# Nanobody mutations against a bacterial PIN domain protein

Our target is a bacterial PIN domain protein.

Target sequence: MKILVDANIALDVLLQRQSFYVSATKVLGLSKGGIELFISASTITDIYYIVRRGLKSKETAIALLKNLLTSVDIAAVTGSEIRQAIDLEWSDFEDAVQYATGENIAVDYIVTRNTSDYTSAALPVVTPDELLGIIISNA

Starting nanobody, numbered sequentially along the chain: EVQLVESGGGLVQAGGSLRLFCAASGFAIRDYVIAWLRQAPGKRREWVALINEEGNISYADSVKDRFTISRDNAKNTVSLQMNSLKPEDTAIYFCARGEAPYSALWGQGTQVTVSS

Co-folded model of the target and the binder:
């Protein structure tokens, strides 16, 4: 099973965001059960910026990214994903880039807190708790 | 002894209602994700509803607005109120405690049969 992880899921863990931390930590913990987790390359740069700003330390931000990358792999974002995202004409271009990235590496799910931001397609978009429900159903 | 025991299943006519209960022993249900799942004949098991440690609730699209999950921490139970039942809701219903990284503790299940 391959899962593309939205930036906010990673940030919920790295910044210990209340109300979201527990579910996000369970999502990242799925890597220990043999589930392949991915974060897009463009999302990695966004995570660095937000964490560095929030914790006011580039050294801490880099250390947290190194630790995150023990649980997730980086999905490439190339000109191909960008051209696909342009052709989708979604209102949120960054969401279209994430969707195209997920399709090109054949993920089974995109996990995000804001599923309403994605248009319907063959690629399912789920919340952390919905993903955990699916994982429980397969256990 | 950690276990989950489902009850409240039975035969009901389409359009009717049924309430399922899940009793936990050996742990506090408030500390875990508790899910209701179902398995129809010849189908894969699917999740239906869940409630997390914070009390946040999620439903599968197929049951939204018809089913309601609730938790009673004092009785250490989770329930599933099922309204406007359809023949396609016919299944064995399971209660599960989600466990990281990729496992669950299961109850034995309770049969729900919806006749047309």
């Amino acid at each position: 099973m391959k899962i593309l992880v939205d930036a906010n899921i990673a940030l919920d863990v790295l910044l210990q965001r209340q109300s979201f931390y527990v579910s996000a930590t369970k999502v990242l913990g799925l890597s220990k059960g043999g589930i392949e987790l991915f974060i897009s390359a463009s999302t990695i740069t966004d995570i660095y910026y937000i964490v560095r700003r929030g914790l006011k330390s580039k050294e801490t931000a880099i250390a947290l990214l190194k630790n995150l990358l023990t649980s997730v792999d980086i999905a490439a974002v190339t000109g191909s994903e960008i051209r696909q995202a342009i052709d989708l004409e979604w209102s949120d271009f960054e969401d279209a880039v994430q969707y195209a990235t997920g399709e090109n590496i054949a993920v089974d799910y995109i996990v995000t807190r804001n599923t309403s931001d994605y248009t319907s397609a063959a690629l399912p978009v789920v919340t952390p708790d919905e993903l955990l429900g699916i994982i429980i159903s397969n256990a | 002894e950690v276990q989950l025991v489902e009850s409240g299943g039975g035969l009901v006519q389409a359009g009717g209602s049924l309430r399922l209960f899940c009793a936990a022993s050996g742990f506090a249900i408030r500390d875990y994700v508790i899910a209701w799942l179902r398995q129809a004949p010849g189908k894969r098991r699917e999740w239906v509803a869940l409630i997390n440690e914070e009390g946040n609730i999620s439903y599968a699209d197929s049951v939204k607005d018809r089913f309601t999950i609730s938790r009673d921490n004092a009785k250490n139970t989770v329930s599933l109120q099922m309204n406007s039942l359809k023949p396609e809701d016919t299944a064995i219903y399971f209660c599960a405690r989600g466990e990281a990284p990729y496992s669950a503790l299961w109850g034995q299940g309770t049969q729900v049969t919806v006749s047309s």

Every structure and binding outcome here comes from prediction, and none from measurement.

## S58→T

Think of S58→T as a predicted upgrade to binding. In CDR2, serine only grazes the target's D129 and E130, whereas threonine rests against D129. Its extra methyl group probably improves the fit. This variant becomes our template, the best design so far, on which the next mutations are made.

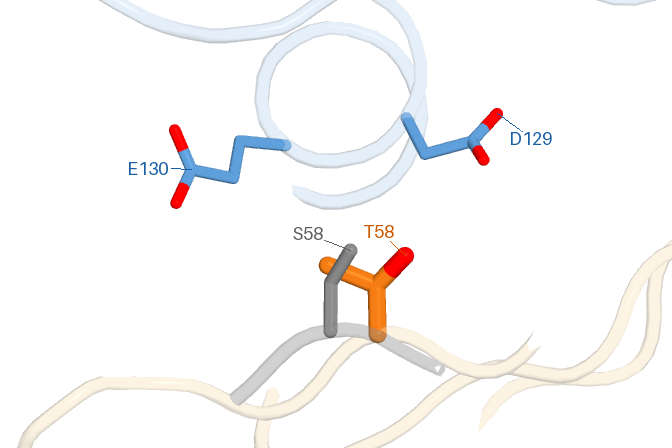
S58→T beside the target's D129 and E130, with the old side chain gray, the new one orange and target residues blue. Here and below, any dashes link polar atoms that lie close in one sampled model; the discussion ignores those that don't recur across predictions.

## A100→I

Checked in silico, A100→I looks like a wash. This CDR3 alanine has no lasting contact, while isoleucine reaches the target's K26 and G29. Touching more of the target does not always pay, and we keep the template.

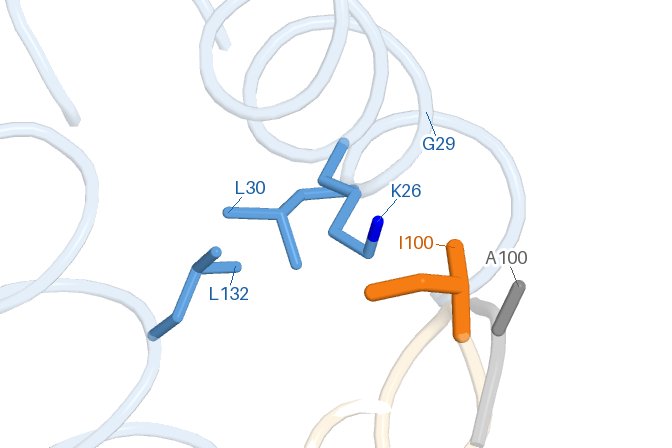
A100→I near the target's K26, G29, L30 and L132.

## E54→Q, T58→K and Y102→H

Note that E54→Q, T58→K and Y102→H together are expected to weaken the complex greatly. In CDR2, Q54 gives up the target's V22, and K58 only brushes D129 and E130 despite its complementary charge. In CDR3, H102 hydrogen-bonds to the target's G33 backbone and keeps I135, but loses L30. Lost packing may be the cost, though we cannot single out a mutation.

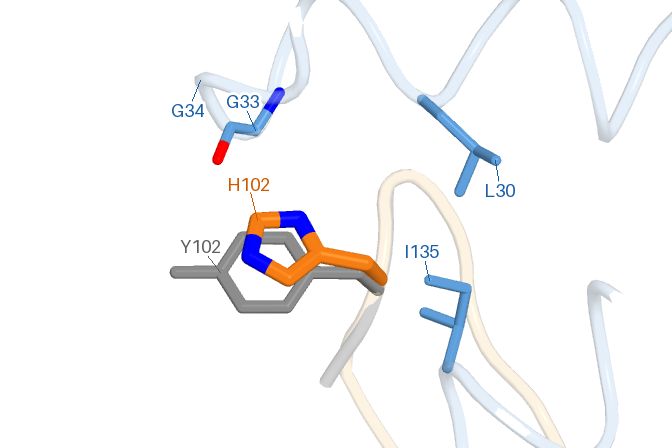
Y102→H near the target's L30, G33 and I135.

## A35→R

Introduced into the template, A35→R produces a large loss in predicted binding. This CDR1 alanine sits against the target's I136; with arginine, no reliable bound arrangement emerges. A long, charged side chain probably cannot fit against that hydrophobic surface.

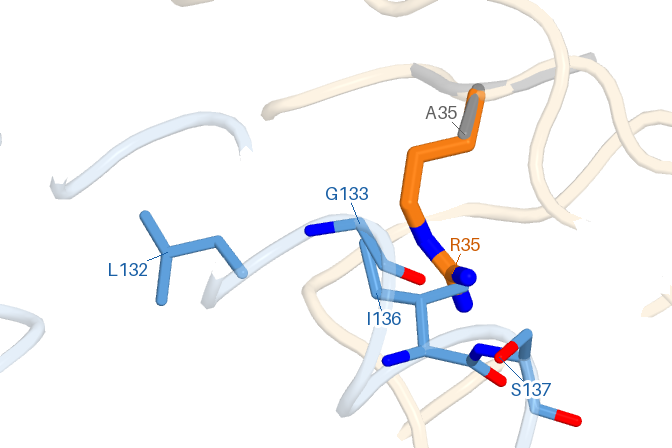
A35→R laid onto the earlier design's pose, near the target's L132, G133, I136 and S137.

## L50→I, N52→Q and A96→L

Scoring L50→I, N52→Q and A96→L suggests far poorer binding. In the template, CDR2's L50 leans on the target's D129, N52 skims S23 and D129, and CDR3's A96 skims I136. The variant cannot be placed with confidence. Altered branching or added bulk could crowd the interface, but the cause remains open.

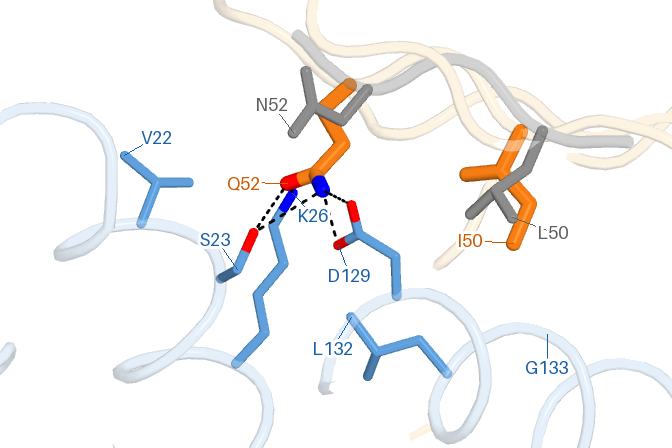
N52→Q and L50→I near the target's S23, K26, D129 and G133.

## V33→L, N56→D, Y102→W and S103→M

Set against the template, V33→L, N56→D, Y102→W and S103→M roughly match its predicted binding. CDR1's L33 trades the target's K26 for L132. W102 hydrogen-bonds to the target's K26 backbone and spreads over L30, L132 and I135, while D56 and M103 touch little. Elsewhere, new hydrogen bonds form, but the binder's T58 and P101 lose packing. Gains and losses may cancel, and the template stays.

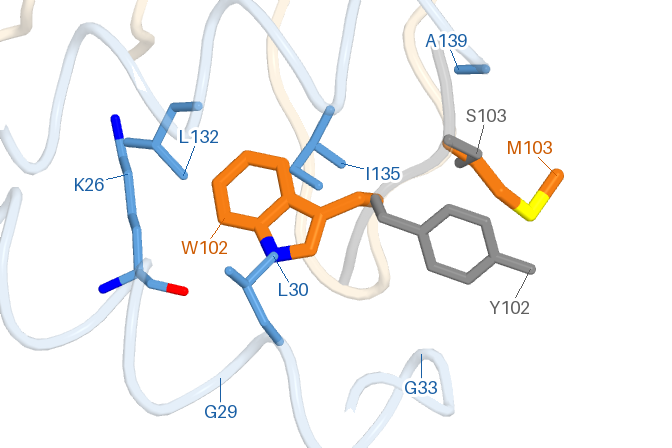
Y102→W and S103→M near the target's K26, L30, L132, I135 and A139.

## Y102→L

Think of Y102→L as a step up in modelled binding. Tyrosine contacts the target's L30 and I135; leucine keeps I135 and exchanges L30 for G33 and I35. A compact hydrophobic side chain may settle more easily into this nonpolar patch. We carry L102 forward.

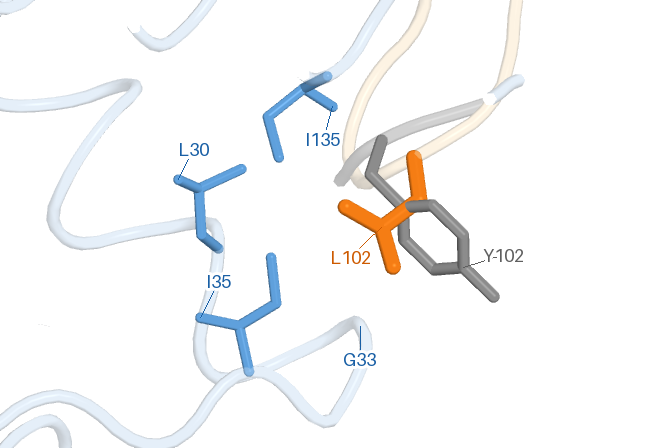
Y102→L among the target's L30, G33, I35 and I135.

## A28→T

Checked computationally, A28→T makes little difference. Neither residue at this CDR1 position holds a contact with the target, which probably explains why. We keep alanine.

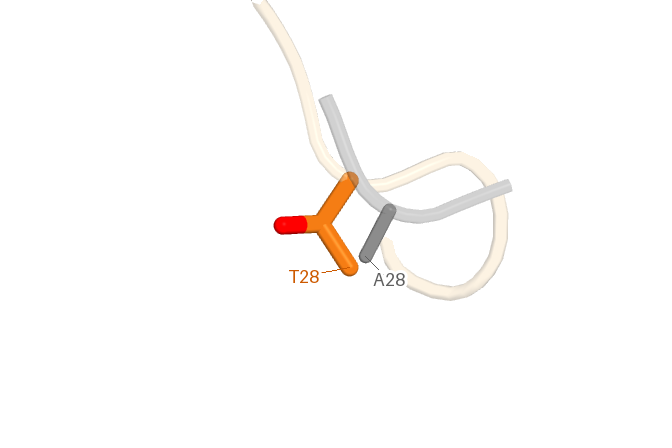
A28→T, with no target residue close enough to be drawn.

## G98→Y, A100→I and A104→V

Note that G98→Y, A100→I and A104→V, all in CDR3, are expected to strengthen the complex. Glycine hardly reaches the target's I136, whereas Y98 lies against both L132 and I136. I100 meets the target's K26, G29 and L30, and V104 firms up contact with A139. Since A100→I alone was neutral earlier, the ring covering hydrophobic surface is a plausible contributor, but it is not tested alone. All three enter the template.

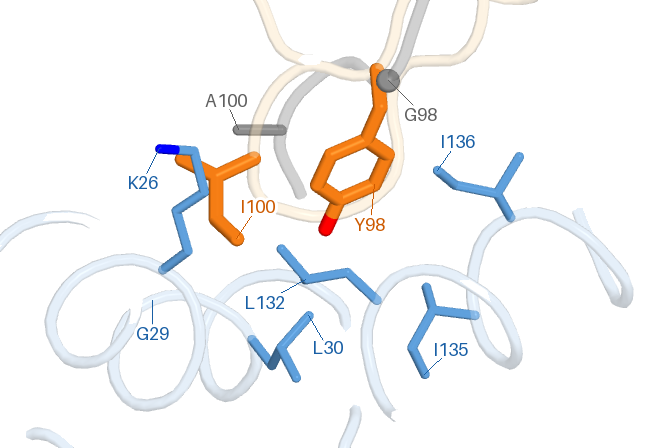
G98→Y and A100→I near the target's K26, G29, L30, L132 and I136.

## V33→F, N56→T, I100→A and L102→R

Introduced together, V33→F, N56→T, I100→A and L102→R produce a gain in predicted binding. F33 leaves the target's K26 for D129, L132 and I136, sharing that hydrophobic surface with the binder's Y98. N52 gains a hydrogen bond to the target's D129, and T58 shifts to E130. Meanwhile, A100 surrenders isoleucine's contacts, and T56 and R102 barely reach the target. The new ring and hydrogen bond may outweigh those losses. The whole set becomes the template.

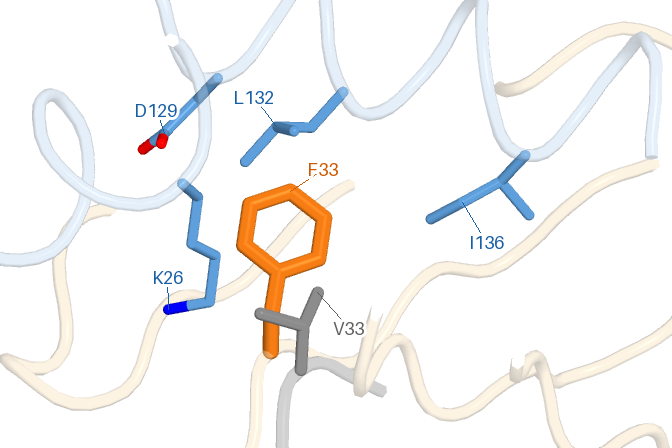
V33→F near the target's K26, D129, L132 and I136.

## N52→R, E53→D, T58→I and P101→G

Scoring N52→R, E53→D, T58→I and P101→G suggests much poorer binding. No dependable complex is modelled. In the template, N52 hydrogen-bonds to the target's D129, E53 forms a salt bridge with K26, T58 rests on E130, and P101 on L30 and G33. Arginine may be too long, aspartate too short or glycine too flexible; we cannot separate them.

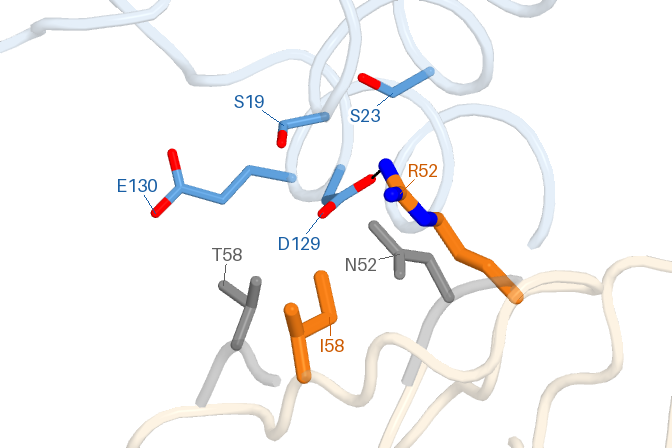
N52→R and T58→I near the target's S23, D129 and E130.

## F33→V, Y98→F and E99→D

Compared with the template, F33→V, Y98→F and E99→D underperform in predicted binding. V33 retreats from the target's D129, L132 and I136 to K26, and N52 loses its hydrogen bond. F98 preserves tyrosine's contacts, and position 99 stays out of contact. That points toward the missing ring at 33, without proving it.

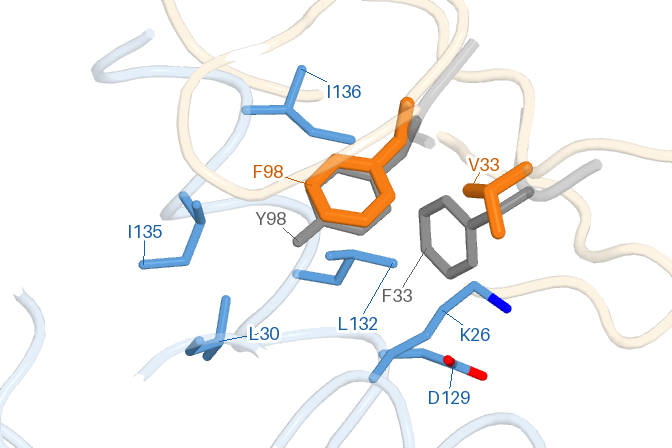
Y98→F and F33→V near the target's K26, D129, L132 and I136.

## N52→R, E53→F and Y98→W

Think of N52→R, E53→F and Y98→W as a steep predicted downgrade. Again, there is no trustworthy placement. The set replaces the binder's polar partners for the target's D129 and K26, and enlarges the ring lying on L132 and I136. Either lost pairing or crowding could be responsible.

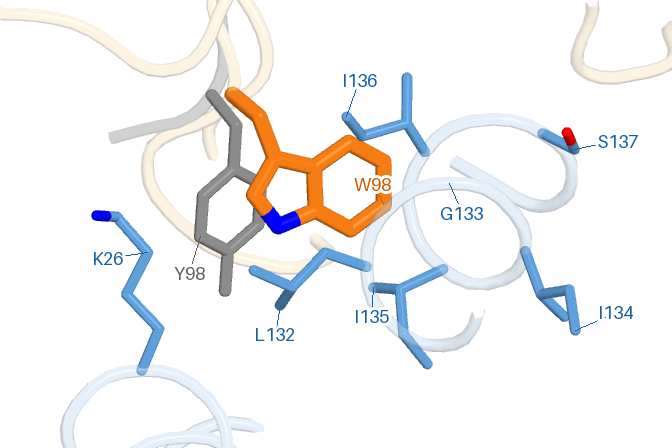
Y98→W laid onto the earlier design's pose, near the target's K26, L132 and I136.

## L50→M, E54→Y and T56→S

Checked in silico, L50→M, E54→Y and T56→S come out about even. M50 keeps the target's G133 but releases D129, Y54 adds V22 to its contact with S19, and S56 drifts out of reach. T58 also lets go of the target's E130. This looks like an even trade within CDR2, so the template stands.

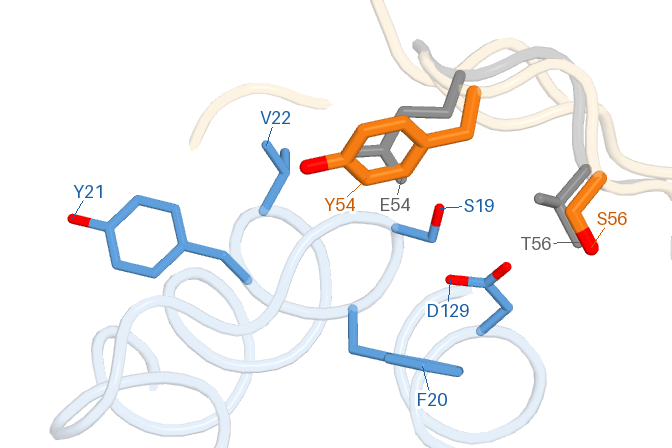
E54→Y and T56→S near the target's S19, V22 and D129.

## F33→Y, E54→Y, T56→G and R102→L

Note that F33→Y, E54→Y, T56→G and R102→L are expected to weaken the complex. Y33 keeps its packing and hydrogen-bonds to the target's D129 backbone, Y54 reaches V22, and L102 settles on G33. G56 makes no contact, and P101 swaps the target's L30 for K32. These mostly attractive contacts do not explain the decline.

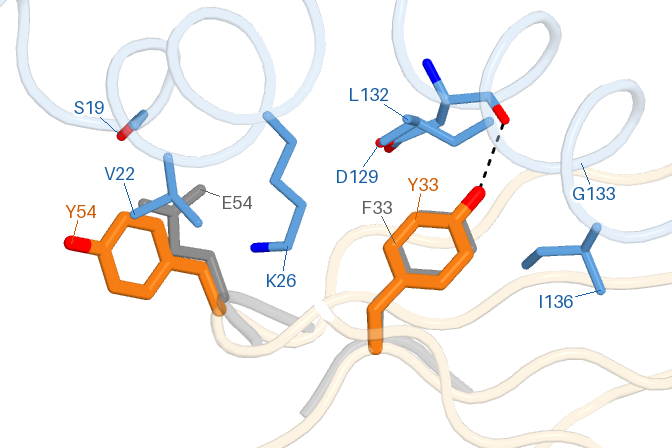
F33→Y and E54→Y near the target's S19, V22, D129, L132 and I136.

## What the predictions favor

The best design carries V33→F, N56→T, S58→T, G98→Y, Y102→R and A104→V. It has a confidently modelled interface and is predicted to bind far better than the starting nanobody.

Final sequence: EVQLVESGGGLVQAGGSLRLFCAASGFAIRDYFIAWLRQAPGKRREWVALINEEGTITYADSVKDRFTISRDNAKNTVSLQMNSLKPEDTAIYFCARYEAPRSVLWGQGTQVTVSS

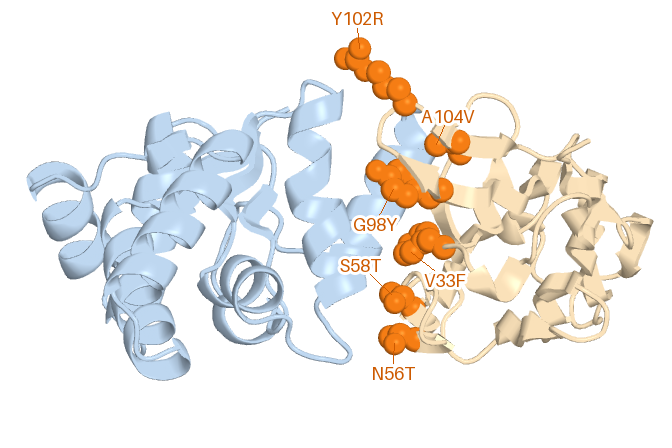
The final complex, with the target pale blue, the binder pale orange and side chains that differ from the start as orange spheres.

The predictions favor hydrophobic cover for the target's helix around L132 and I136. The binder's F33 and Y98 supply aromatic rings, supported by framework residues L37, W47 and W106, while R45 and W47 hydrogen-bond to the target near S137. P101 covers the target's L30 and G33.

Alongside that packing, they favor keeping N52 for the target's D129, E53 for K26, and a small threonine at 58. Binder positions 28 and 100 appear tolerant. At 102, leucine beats tyrosine alone, yet the best design has arginine, so the choice may depend on its neighbors.

They disfavor arginine at binder position 35 and every tested set that replaces N52, though that residue never changes alone. Extra contacts by themselves do not guarantee better predicted binding.